Engineer: The target is an XRE-family HTH domain transcriptional regulator from Microbacteriaceae, possibly just one domain of it.

Target sequence: MSEKDRLMDDASQATASTRPERLWRHLVGEQLRGIRTERGETLRDVAARAAVSPQYLSEIERGHKEPSSEILAALGESLDTTLLDLTNGVADRLRSATASRGEFTLAA

Starting 82-residue minibinder: SLKEKKKEKRKLIREALKELVKALIGGEEEVEMNFNEEEDMSDKDFKADLESAVDDVIKKYPDKLSEDAKDFLKYFVKIMAQ

A model of the two together, with the target as the first chain:
């Protein structure tokens, strides 16, 4: 069973209100990881600057934890970016997904 | 100052919400969103204003947003207006 199939199975067991939570967590996590790896920085260094544990940051990057707006701002500051820039990255990922299907889907 | 940081954070959240709406609608359309930008809004009033802006977009673009997209926008407001 592929990881995509596992994620879709989890979504099918959740209420409609939990599917947008999973998508948000994953897109934000992907954006944060992309910025960190592009900068060549470790989880340890970024997490330390944001006053979170490296384990917590790892969970956020993988879409397993939902950061508050305060945590997102702290991570953004640690990565020398803003909440707006992070959100623009999420929007870019959403536009890429909707362009391939013609409409938004939470299973993407 | 703390007041100025709060004002800037709210401005960024409004712009972020606008960008998410554009992404979810798709296509090349410019999206018009209206916000109440009173400087002394409580956190409760700020959240209510974002919710109203989402409701307005849903009504304005009834055929452009799936139910999943509407739920995503409502969730975004919940998280960012905490």
């Amino acid at each position: 069973m592929s990881e995509k199939d596992r994620l879709m199975d989890d979504a099918s067991q959740a209420t409609a209100s939990t599917r947008p939570e999973r998508l948000w967590r994953h897109l934000v996590g992907e954006q944060l990881r992309g910025i960190r790896t592009e900068r060549g920085e470790t989880l340890r260094d970024v997490a330390a600057r944001a006053a979170v544990s490296p384990q917590y940051l790892s969970e956020i990057e993988r879409g397993h934890k939902e950061p508050s707006s305060e945590i997102l701002a702290a991570l953004g500051e640690s990565l020398d970016t803003t909440l707006l820039d992070l959100t623009n990255g999420v929007a870019d990922r959403l536009r890429s997904a909707t362009a391939s299907r013609g409409e938004f889907t939470l299973a993407a | 100052s703390l007041k100025e940081k709060k004002k800037e954070k709210r401005k960024l959240i409004r712009e972020a919400l606008k960008e998410l709406v554009k992404a979810l609608i798709g296509g090349e359309e410019e999206v018009e969103m209206n916000f109440n930008e009173e400087e002394d809004m409580s956190d409760k009033d700020f959240k209510a204003d974002l919710e109203s802006a989402v409701d307005d977009v849903i009504k304005k673009y009834p055929d452009k947003l799936s139910e999943d997209a509407k739920d995503f926008l409502k969730y975004f407001v919940k998280i960012m207006a905490q």

How does the binder sit?

Analyst: All structures and binding changes here are computed, and none is confirmed by measurement. On binder helix 1, Leu12, Ala16, Leu20 and Leu24 line the target helix running from Leu84 to Leu94, while Glu19 forms a salt bridge with target Arg95. On binder helix 3, Phe72, Tyr75, Phe76 and Met80 gather around target Trp24, and Tyr75 and Ile79 reach the target's loop residue Glu66.

Engineer: What does p.Leu20Asn do in the binder's helix 1?

Analyst: Predicted binding is essentially unchanged. Leucine rests against target Thr87 and Ala91. Asparagine keeps the Ala91 contact and hydrogen-bonds to target Asn88, including its backbone, but the binder shifts and its Glu19 salt bridge breaks. The gains and losses may cancel. The starting design remains the baseline, the best so far.

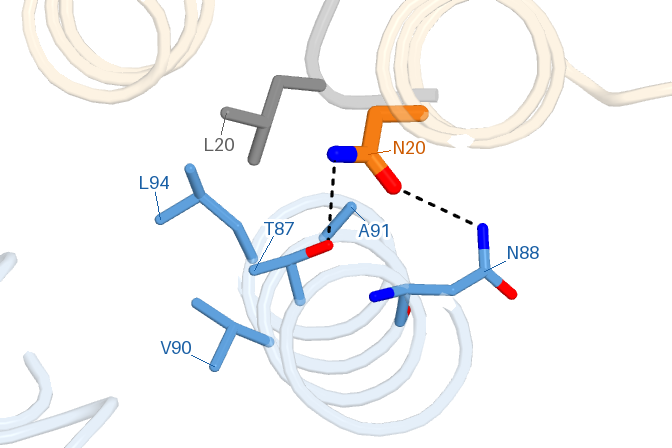
Binder edit p.Leu20Asn near target Thr87, Asn88 and Ala91, with the old side chain gray, the new one orange and target residues blue. Only one of the repeated predictions is pictured each time, with dashes for its possible hydrogen bonds; the text counts only contacts that most of the models share.

Engineer: And p.Glu19Arg, next door?

Analyst: The calculation has no real preference, so the baseline stays. The salt bridge to target Arg95 gives way to contact with target Asn88. Since even reversing the charge is tolerated, that bridge probably contributes little.

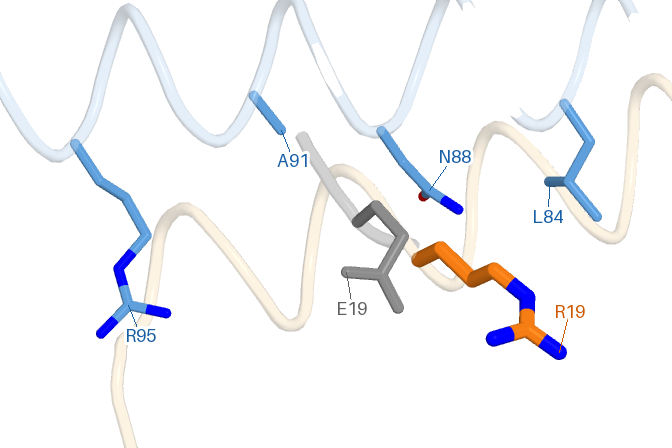
Binder edit p.Glu19Arg with target Asn88 and Arg95.

Engineer: What about p.Glu19Val?

Analyst: That is a predicted gain, and it becomes the baseline. Valine also gives up the bridge to target Arg95, settling against target Thr87 and Asn88. A compact, nonpolar side chain may fit this helix surface better than a long, charged one.

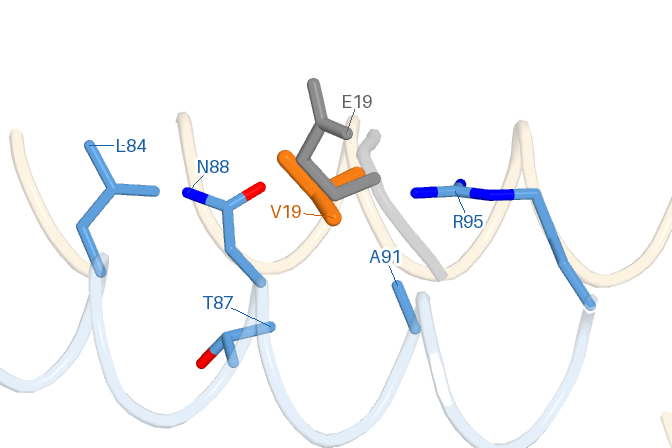
Binder edit p.Glu19Val with target Thr87, Asn88 and Arg95.

Engineer: With that valine in place, how does p.Leu20Ala fare?

Analyst: Predicted affinity increases, so the alanine is carried forward. Leucine leans on target Thr87 in the baseline, whereas alanine only grazes Thr87 and Ala91. The binder shifts: its Leu24 reaches target Ala91, its Asp68 meets target Leu23, and its Phe72 trades target Leu23 for Val90, while its Val19 leaves target Thr87. Removing bulk seems to let the neighbors seat better.

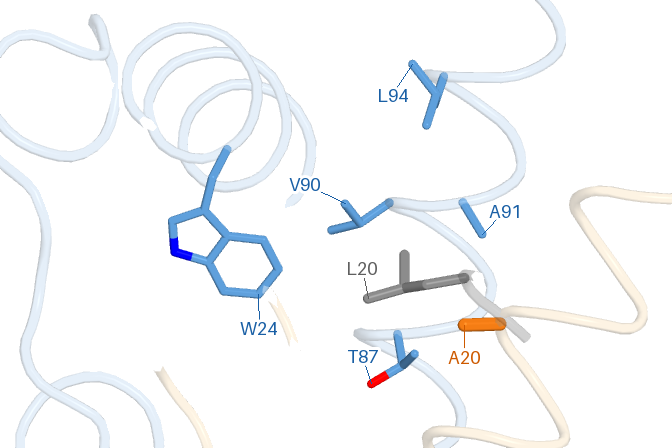
Binder edit p.Leu20Ala with target Thr87, Val90 and Ala91.

Engineer: And p.Ala20His at the same spot?

Analyst: The calculation strongly disfavors it, and alanine stays. Histidine makes fuller contact with target Thr87 and Ala91, but the binder moves, parting its Leu12, Glu15 and Leu24 from target Leu83, Leu84 and Ala91, respectively. The ring may act as a wedge. With asparagine only matching leucine, small size looks like what counts here.

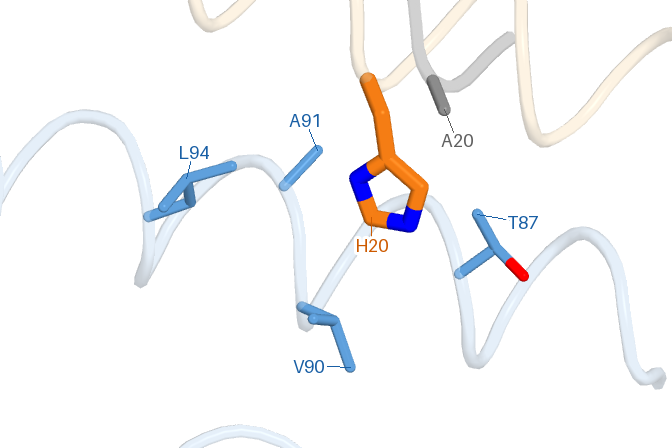
Binder edit p.Ala20His with target Thr87 and Ala91.

Engineer: Over on helix 3, what comes of p.Tyr75Gln?

Analyst: This variant is more likely to bind, by the model, and is the new baseline. Like tyrosine, glutamine touches target Pro20, Glu21 and Trp24 and hydrogen-bonds to Glu66, though it makes less contact with Glu66 otherwise. Binder Lys78 gains a salt bridge to target Glu21, and binder Met80 leaves target Trp24. A slimmer polar side chain may suit a site flanked by glutamates.

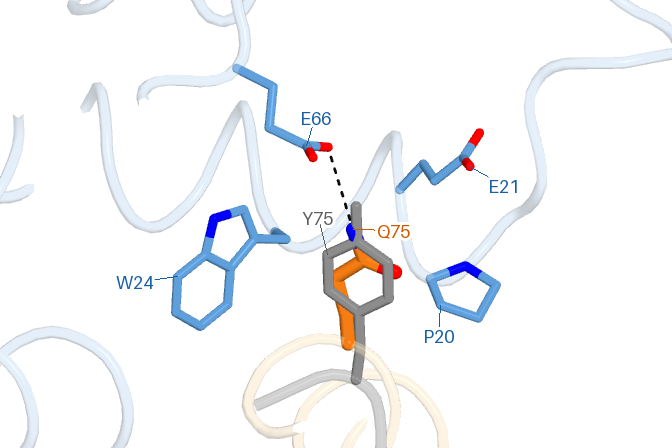
Binder edit p.Tyr75Gln with target Pro20, Glu21, Trp24 and Glu66.

Engineer: How about p.Asp71Gln, a turn away?

Analyst: Predicted affinity decreases sharply, so it is not kept. In the baseline, aspartate touches target Pro20 and forms a salt bridge with target Arg19. Neutral glutamine retains only the Pro20 contact, and binder Met80 swaps target Leu83 for Trp24. The lost charge pair is the likeliest cause.

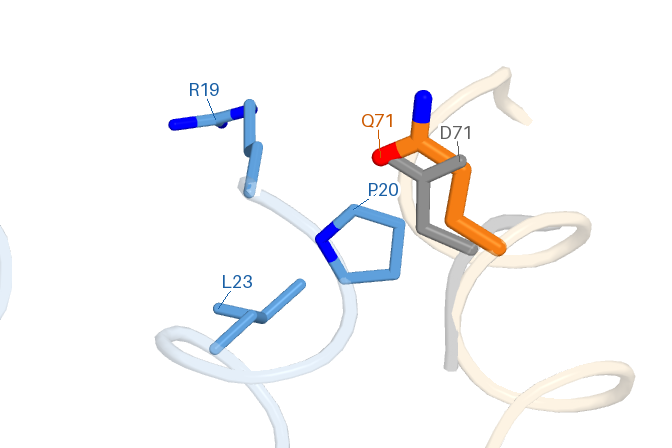
Binder edit p.Asp71Gln with target Arg19 and Pro20.

Engineer: What happens with p.Lys9Arg in helix 1?

Analyst: It brings a large predicted loss and is dropped. Lysine pairs with target Glu70, but with arginine the model cannot place the binder reliably. Both are positively charged, and the contacts do not explain the difference.

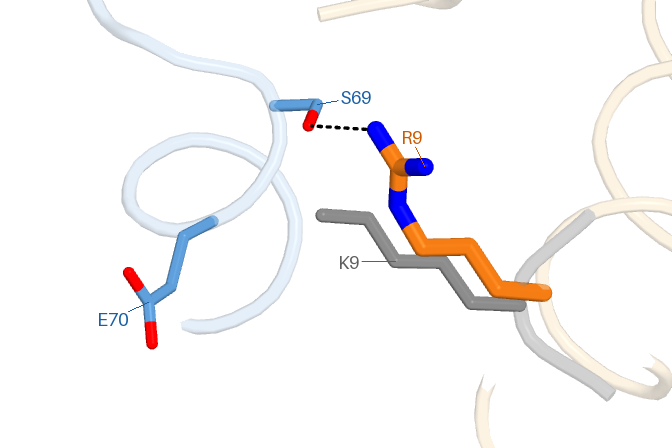
Binder edit p.Lys9Arg with target Ser69 and Glu70.

Engineer: And p.Phe72Trp in helix 3?

Analyst: Predicted binding is reduced, so phenylalanine stays. Both rings nestle among target Trp24, Val90 and Leu94, and binder Lys9 even gains a hydrogen bond to target Ser69. The contacts reveal no clear cause, though the larger ring may fit this hydrophobic patch less comfortably.

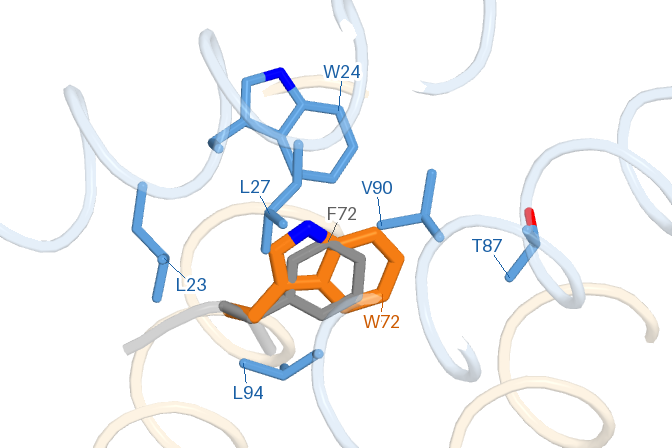
Binder edit p.Phe72Trp with target Trp24, Val90 and Leu94.

Engineer: What if the edit is p.Phe72Lys?

Analyst: That variant is far less likely to bind, by the model, and is set aside. No dependable binding arrangement emerges. Lysine would bring a charge among target Trp24, Val90 and Leu94, where burying it should be costly. Taken with tryptophan, this suggests the patch needs both nonpolar character and a matching size.

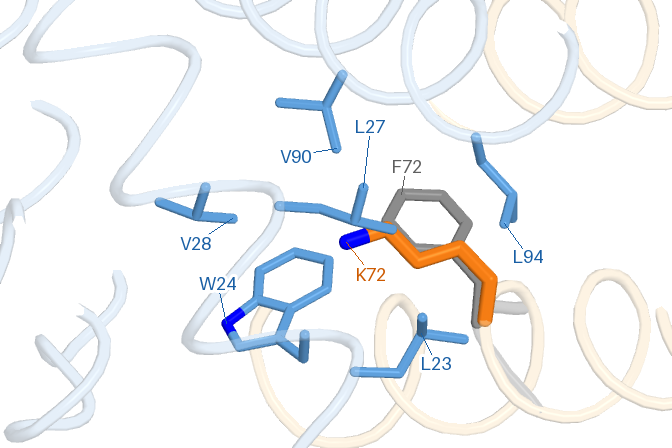
Binder edit p.Phe72Lys, laid onto the baseline's pose, with target Trp24, Val90 and Leu94.

Engineer: How does p.Val19Glu, restoring the starting residue, turn out?

Analyst: It is heavily disfavored by the calculation, and valine remains. Glutamate leaves target Asn88 for Leu84 without recovering the salt bridge to Arg95. A new backbone hydrogen bond from binder Ala23 to target Arg95 does not compensate. This fits the earlier hint that the site prefers something compact and uncharged.

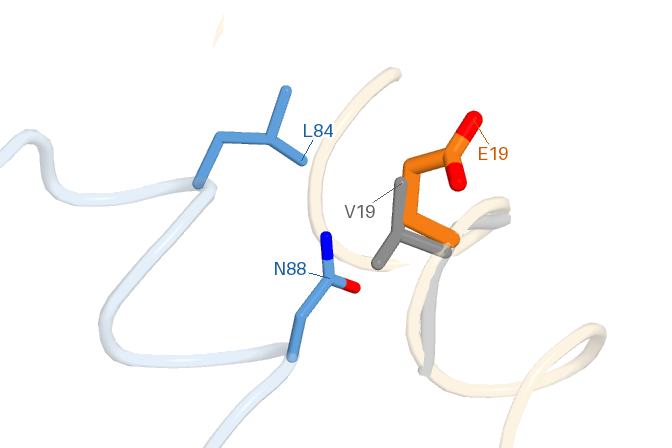
Binder edit p.Val19Glu with target Leu84 and Asn88.

Engineer: What does p.Phe76Ile do in helix 3?

Analyst: Predicted binding is greatly reduced, and the baseline holds. Phenylalanine lies against target Trp24, while the isoleucine variant has no trustworthy modelled placement. Isoleucine is hydrophobic too, so the missing ingredient may be the ring's broad face or its reach.

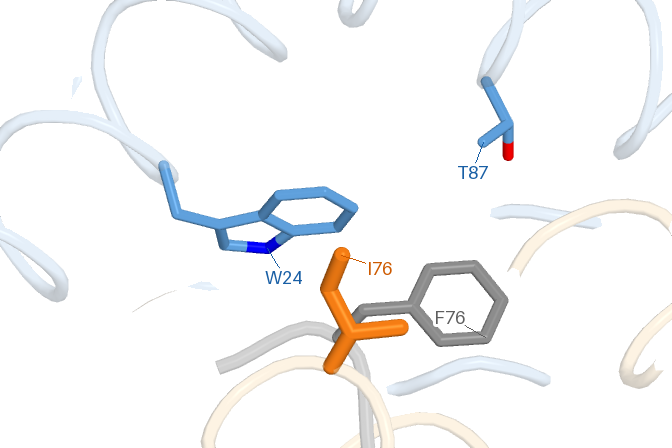
Binder edit p.Phe76Ile with target Trp24 and Thr87.

Engineer: And p.Leu24Pro in helix 1?

Analyst: Predicted affinity decreases steeply, so leucine is retained. It touches target Ala91 and Leu94 and makes a backbone hydrogen bond with target Arg95. With proline, the model finds no convincing complex. Proline lacks a backbone NH and tends to distort helices, which could disturb all of these contacts.

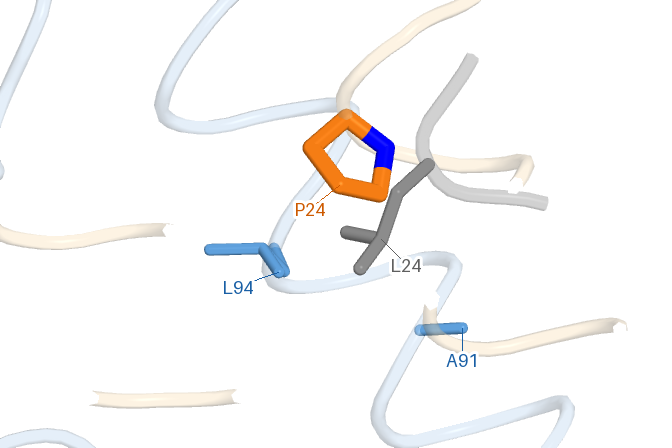
Binder edit p.Leu24Pro with target Ala91 and Leu94.

Engineer: How does p.Ala16Met fare, earlier in that helix?

Analyst: The result is a large predicted loss, and it is not carried forward. Alanine sits against target Leu83 and Thr87, and with methionine the binder's position becomes uncertain. The helices probably approach too closely here for a long side chain.

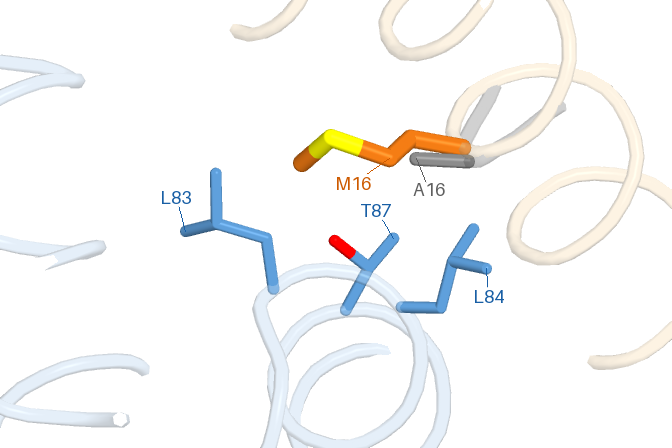
Binder edit p.Ala16Met with target Leu83, Leu84 and Thr87.

Engineer: What about p.Ile79Leu in helix 3?

Analyst: The model rates it much less likely to bind, so isoleucine stays. Either residue touches target Trp24 and Glu66, but the surroundings change. Binder Glu15 loses target Leu84, binder Met80 moves from target Ser69 to Trp24, and binder Phe72 gains target Ala91. Different branching may nudge the interface, though these changes do not clearly account for so large an effect.

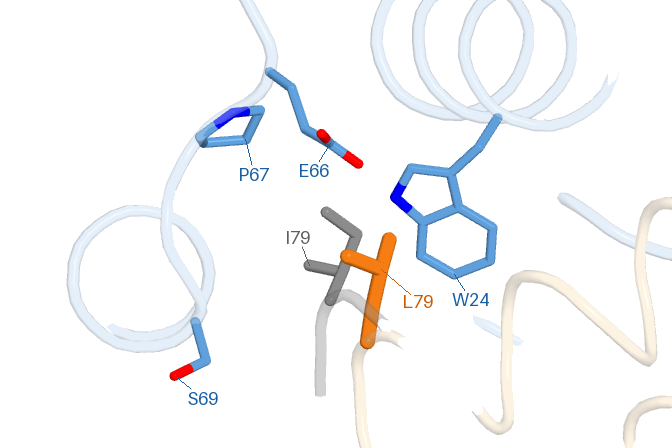
Binder edit p.Ile79Leu with target Trp24, Glu66 and Ser69.

Engineer: And p.Phe76Thr?

Analyst: Predicted binding is sharply reduced, leaving the baseline as it is. Threonine hydrogen-bonds to target Trp24 in place of the ring contact. Despite some new contacts elsewhere, binder Glu15, Ala16 and Met80 lose target Leu84, Leu83 and Ser69, respectively. Like isoleucine, threonine is smaller and branches near the backbone, and neither seems able to replace the ring.

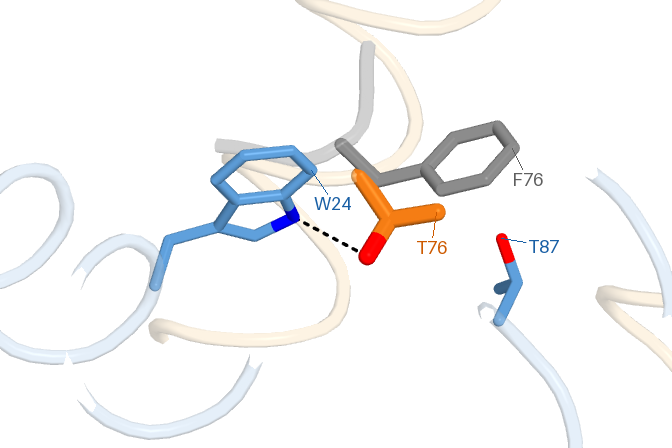
Binder edit p.Phe76Thr with target Trp24 and Thr87.

Engineer: What comes of p.Ala16Leu?

Analyst: The calculation disfavors it by a wide margin, so alanine stays. Alanine's close fit against target Leu83 and Thr87 gives way to a complex the model cannot resolve with confidence. As with methionine, lack of room is the plausible reason.

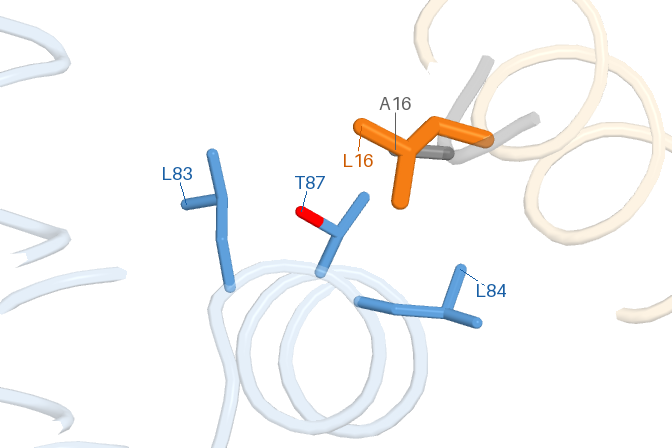
Binder edit p.Ala16Leu with target Leu83, Leu84 and Thr87.

Engineer: Which design is best overall?

Analyst: The one carrying p.Glu19Val + p.Leu20Ala + p.Tyr75Gln. Its predicted binding is greatly improved over the start, and its interface is modelled with confidence.

Final sequence: SLKEKKKEKRKLIREALKVAVKALIGGEEEVEMNFNEEEDMSDKDFKADLESAVDDVIKKYPDKLSEDAKDFLKQFVKIMAQ

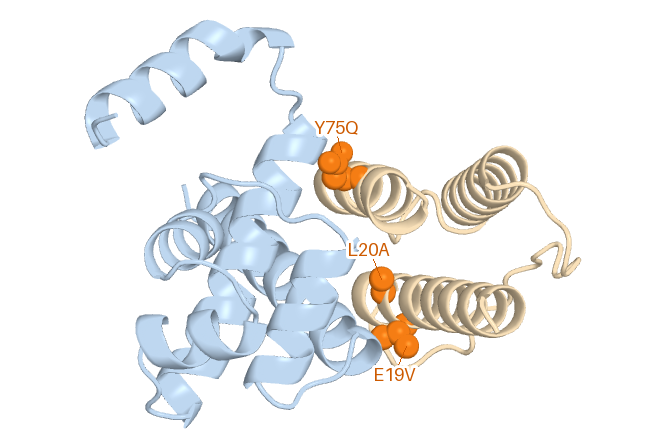
The whole final complex, with the target pale blue, the binder pale orange and the side chains that differ from the start as orange spheres.

Engineer: So what does this target want from a binder?

Analyst: Along the target helix from Leu83 to Leu94, the predictions favor a close fit from binder helix 1: alanine at 16 and 20, compact valine at 19, and leucine over proline at 24. Around target Trp24, they favor phenylalanine at binder positions 72 and 76 and isoleucine at 79. At the polar edges, they favor binder Gln75 hydrogen-bonding to target Glu66, binder Asp71 pairing with target Arg19, and binder Lys9 pairing with target Glu70.

On the binder, they argue against bulk at 16 or 20, glutamate at 19, a positive charge or larger ring at 72, and losing the ring at 76 or the charge at 71. Even conservative swaps, arginine at 9 or leucine at 79, bring large predicted losses. Overall, the predictions favor a snug fit of the binder's helices over an extra hydrogen bond.